# Nanobody design against a DUF4304 protein from Pelagerythrobacter rhizovicinus

Target, the DUF4304 domain-containing protein: MMEKTELISKIDDVLEKHQFYRNKSLWNREYPGFVDVIDLQISKSKDMFTINIGVSDEFVTRACWGISGADMVEESLCTVRVRLGKLLYGRDVWWNLAGSTGIEEVLSAIQDVAIPFLQLNHSIDHMIETL

Starting nanobody (VHH): DVQLVESGGGLVQAGGSLGLSCAASGTDGDIAPVGWYRQAPGKQREMVATSTYLGITRYADSAKGRFTISRDNAKNTVYLQMNSLKPEDTAVYYCNYEILGDGGVLKEYWGQGTQVTVSS

The site combines a helical face (target L88, Y89 and residues from S100 to V113), strands that include M48, W94 and W95, and nearby loops. Numbering is sequential along each chain rather than by an antibody scheme. All structures and binding outcomes here come from computation, not experiment. Each variant is built on and compared with the template, the best design so far.

## CDR3 at the start of the target helix

E108D is predicted to bind far more loosely than the template, here the starting nanobody. Binder E108 lies against target G99 and hydrogen-bonds to the backbone of S100. The variant cannot be placed reliably, but aspartate keeps the charge and is a carbon shorter, so lost reach is the likely cause.

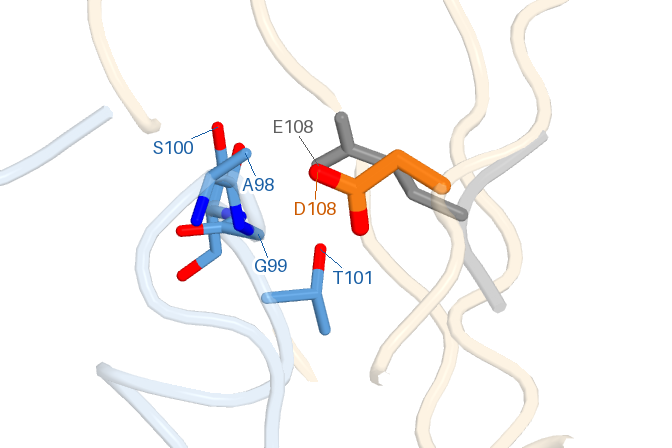
E108D laid onto the template's pose near target G99, S100 and T101, with the old side chain gray, the new one orange and target residues blue. Throughout, dashed lines are the polar contacts of just the one model drawn; a bond that most other predictions lack is treated as absent in the text.

Predicted binding after E98L improves greatly. Binder E98 touches target G99 and T101 and hydrogen-bonds to the backbone of S100, T101 and G102. Leucine gives up those bonds and rests against T101, G102 and E105, while binder E108 now bonds to that whole backbone stretch. Binder M47 also gains target E104 and L106 gains Y89, though P33 loses T101.

The first turn of a helix exposes backbone NH groups that suit a carboxylate. Two glutamates may compete for them, and leucine would also remove a negative charge near target E105. E98L enters the template.

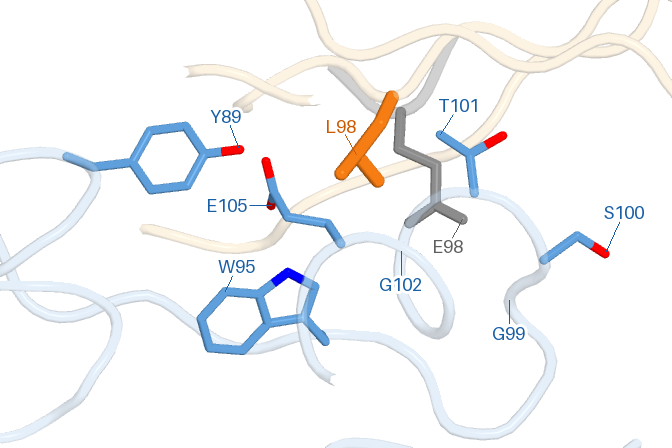
E98L with target Y89, W95, G99 to G102 and E105.

Carrying G35Y+L106N, the binder is severely impaired in predicted binding, and its placement is uncertain. Binder G35 only grazes target T101, but tyrosine may not fit in its place. Binder L106 covers target Y89, V93 and W95, a hydrophobic patch poorly suited to asparagine. Either change could be responsible.

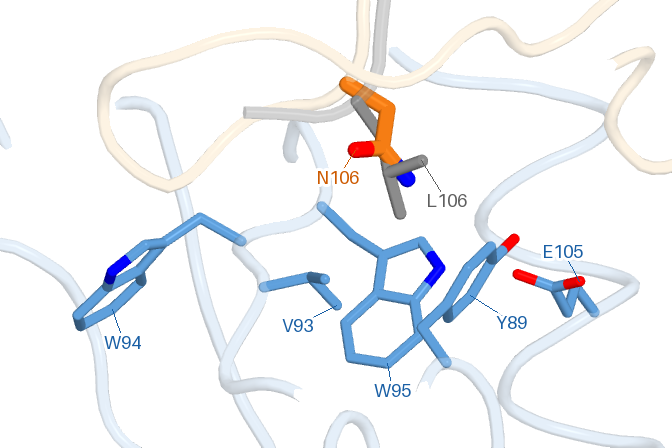
L106N laid onto the template's pose near target Y89, V93, W94, W95 and E105.

## CDR1 and CDR2 along the helical face

P33L+Y53I lowers the expected affinity. The pose shifts: binder L33 still meets target E105, and I53 keeps Y89 but lacks the tyrosine's L88 contact and backbone hydrogen bond to E105. Binder Y37 loses its hydrogen bonds to target T101, and a new salt bridge from binder D30 to target R91 apparently does not compensate. Proline may help hold CDR1 in shape, though neither change is isolated.

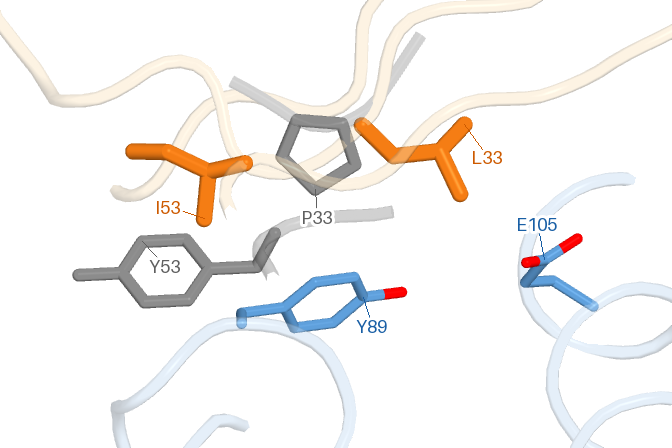
P33L+Y53I near target Y89 and E105, with the old binder laid onto the new pose.

The model has T52R+Y53Q binding far more loosely than the template, with no dependable arrangement of the complex. Binder T52 sits against target E105, where arginine offers a complementary charge but may be too large. Glutamine at 53 also puts a polar group where tyrosine covers target L88 and Y89.

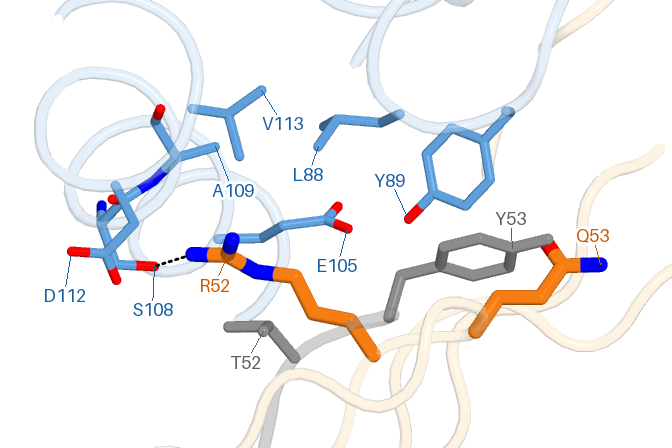
T52R+Y53Q with target L88, Y89, E105, S108, A109 and D112.

Computed binding after L54F deteriorates sharply. Binder L54 rests on target L88, and the variant finds no convincing position on the target. Both side chains are hydrophobic, so the rigid ring's size or shape is the likelier problem.

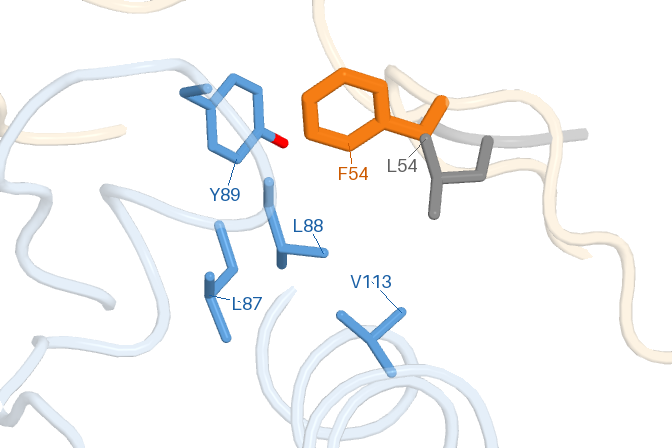
L54F with target L87, L88, Y89 and V113.

With T52F, predicted binding is heavily impaired, and the docking is again unreliable. A large ring replaces the small threonine beside target E105. As arginine here also appears in a much poorer variant, the simplest inference is that space against the helix is limited.

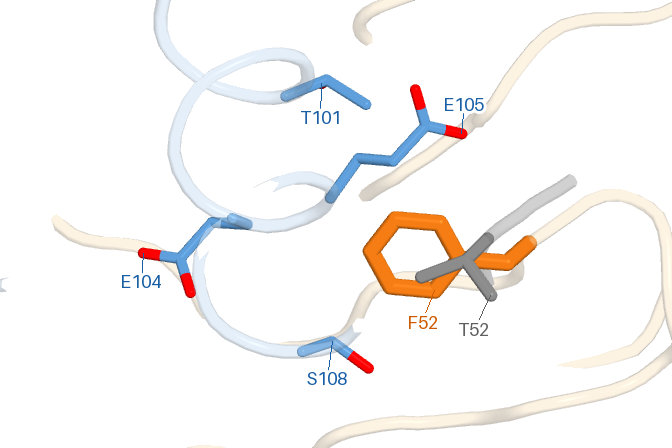
T52F laid onto the template's pose near target T101, E104, E105 and S108.

Introducing G35P+I56T badly compromises the modelled affinity and leaves the binding mode unresolved. Proline could distort the binder strand that passes target T101, while threonine shrinks the surface that binder I56 presents to target D112. Their effects cannot be separated.

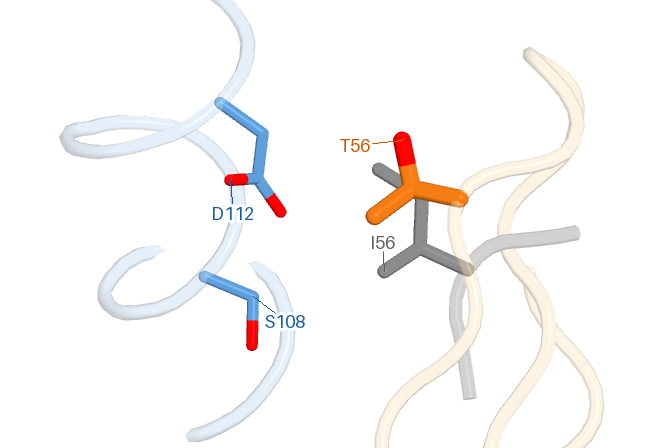
I56T with target S108 and D112.

## Polar contacts on the helix and the strand edge

N96A+G103S is expected to bind more loosely than the template. Binder N96 hydrogen-bonds to target T101 through both side chain and backbone, whereas alanine scarcely reaches it. Binder L98 also loses target E105. Position 103 only brushes target R91 as either glycine or serine, so the lost hydrogen bonding is the more plausible cause.

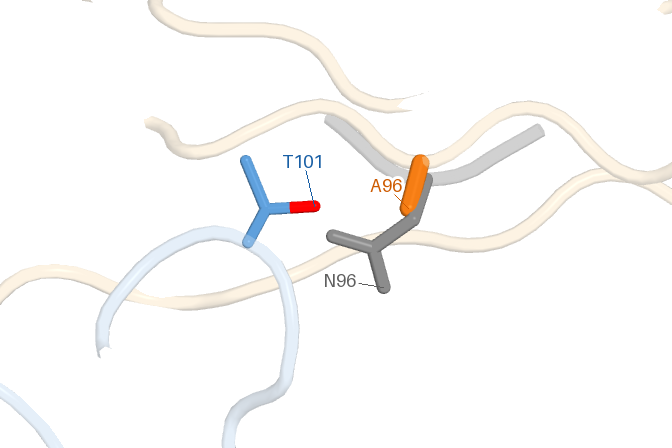
N96A with target T101.

Predicted binding after R58N+N96S remains comparable, and the template is retained. Binder R58 hydrogen-bonds to target S108 and forms a salt bridge with D112; asparagine makes neither interaction. Binder S96 keeps a hydrogen bond to target T101, although L98 loses T101 and E105. The salt bridge seems dispensable, and a small polar residue may suffice at 96.

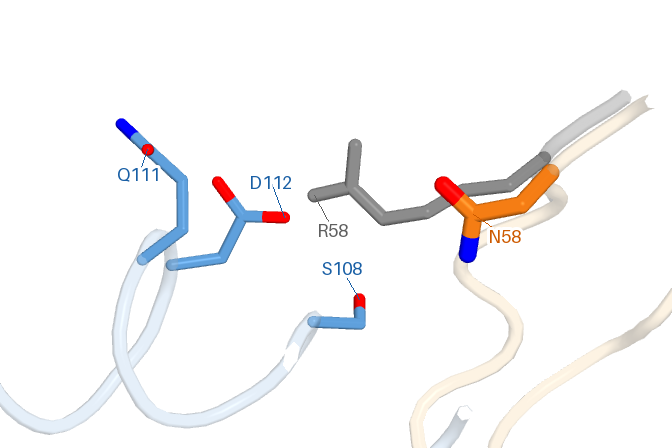
R58N with target S108, Q111 and D112.

Carrying V105I, the binder is essentially unchanged in computed binding. Either side chain leans on target M48, and the extra carbon brings no new partner. The template keeps valine.

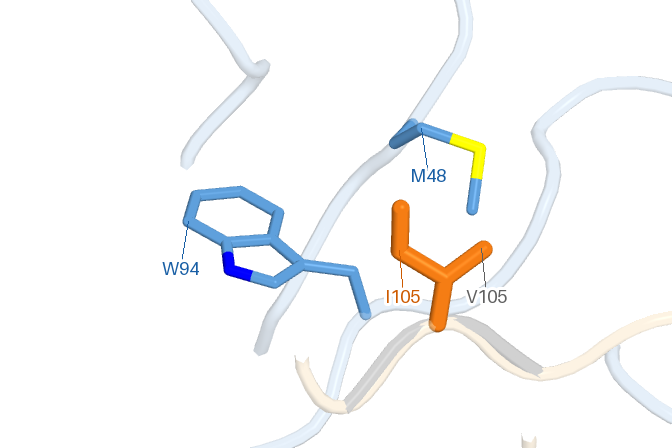
V105I with target M48 and W94.

R58L+G104A brings a large drop in predicted affinity, and the complex is too uncertain to read. Binder G104 pairs backbone to backbone with target W94, and alanine may disfavor the conformation this needs. Leucine at 58 cannot make arginine's polar contacts with target S108 and D112, but asparagine's tolerance there suggests that this loss alone is not the explanation.

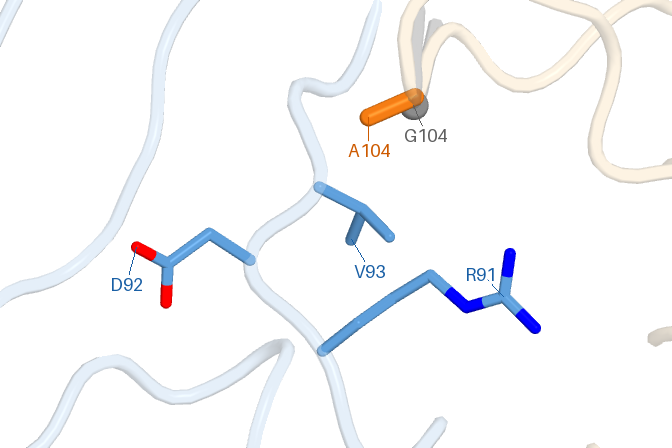
G104A with target R91, D92 and V93.

T50I+R58Y is modelled as binding far more loosely than the template. Binder I50 keeps target E104 and adds T101, while Y58 touches S108 without the hydrogen bond or the salt bridge to D112. Elsewhere, binder Y53 loses target L88, L98 loses G102, and N96 loses its backbone bond to T101. These more hydrophobic residues may disturb the fit on a polar face, despite some new contacts.

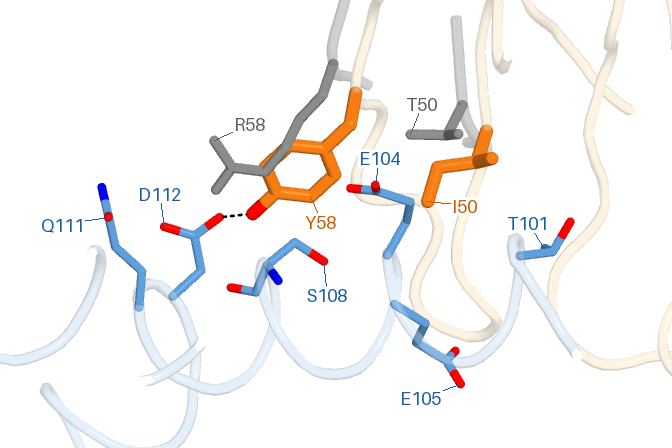
T50I+R58Y with target T101, E104, E105, S108, Q111 and D112.

Predicted binding after E108D, now in the template containing L98, deteriorates greatly. Binder E108 hydrogen-bonds to the backbone of target S100, T101 and G102, whereas aspartate makes only marginal contact with G99. Binder R58 also trades target S108 and D112 for a salt bridge with E104. The large loss in both backgrounds supports a need for glutamate's length.

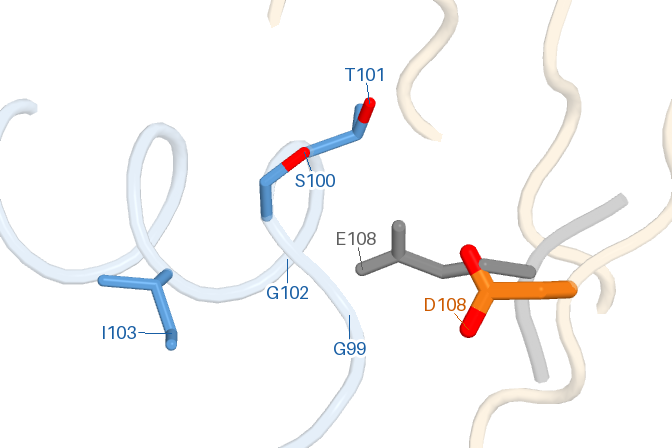
E108D with target G99, S100, T101, G102 and I103.

Y53I+R58S raises the expected affinity. Binder I53 keeps target L88, Y89 and the backbone hydrogen bond to E105, and S58 keeps a hydrogen bond to S108 without the D112 salt bridge. Binder N96 loses its backbone bond to target T101, and L98 loses T101 and E105, so the contacts do not explain the gain. Neither change can be credited alone, but the result suggests that Y53I is not harmful in itself in P33L+Y53I. Both changes enter the template.

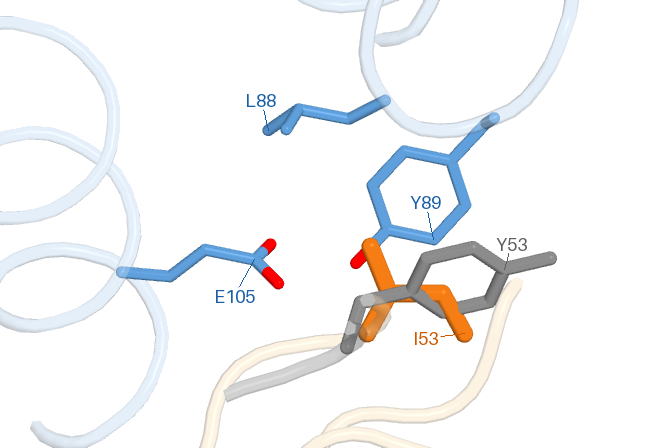
Y53I with target L88, Y89 and E105.

## The complete interface

The best design is Y53I+R58S+E98L. It is predicted to bind far better than the starting nanobody, and its interface is modelled with confidence.

Final sequence: DVQLVESGGGLVQAGGSLGLSCAASGTDGDIAPVGWYRQAPGKQREMVATSTILGITSYADSAKGRFTISRDNAKNTVYLQMNSLKPEDTAVYYCNYLILGDGGVLKEYWGQGTQVTVSS

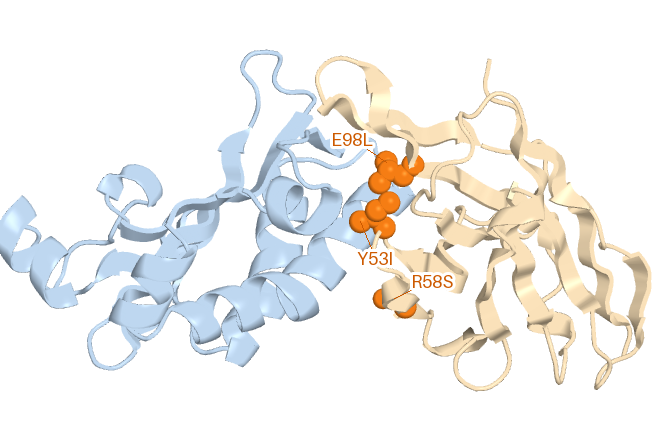
The final complex, with the target pale blue, the binder pale orange and side chains that differ from the start as orange spheres.

## What the predictions favor

At target S100 to G102, the predictions favor a glutamate at binder 108 to reach the backbone, with leucine rather than another acid at 98. Binder Y37 and a small polar residue at 96 supply hydrogen bonds to target T101.

At the target strand, the favored design pairs the backbones of binder G104 and L106 with W94. L106 also covers the hydrophobic patch of target Y89, V93 and W95, and valine or isoleucine serves at binder 105.

Along the helical face, the predictions favor compact side chains: threonines at binder 50 and 52, isoleucine at 53 and leucine at 54 over target L88, and serine at 58 facing S108. A salt bridge to target D112 appears optional.

The clearest changes to avoid are aspartate at binder 108 and phenylalanine at 52 or 54. Replacing P33, G35, T50, I56, G104 or L106 is also suspect, as is a hydrophobic residue at 58, although that evidence comes only from paired changes.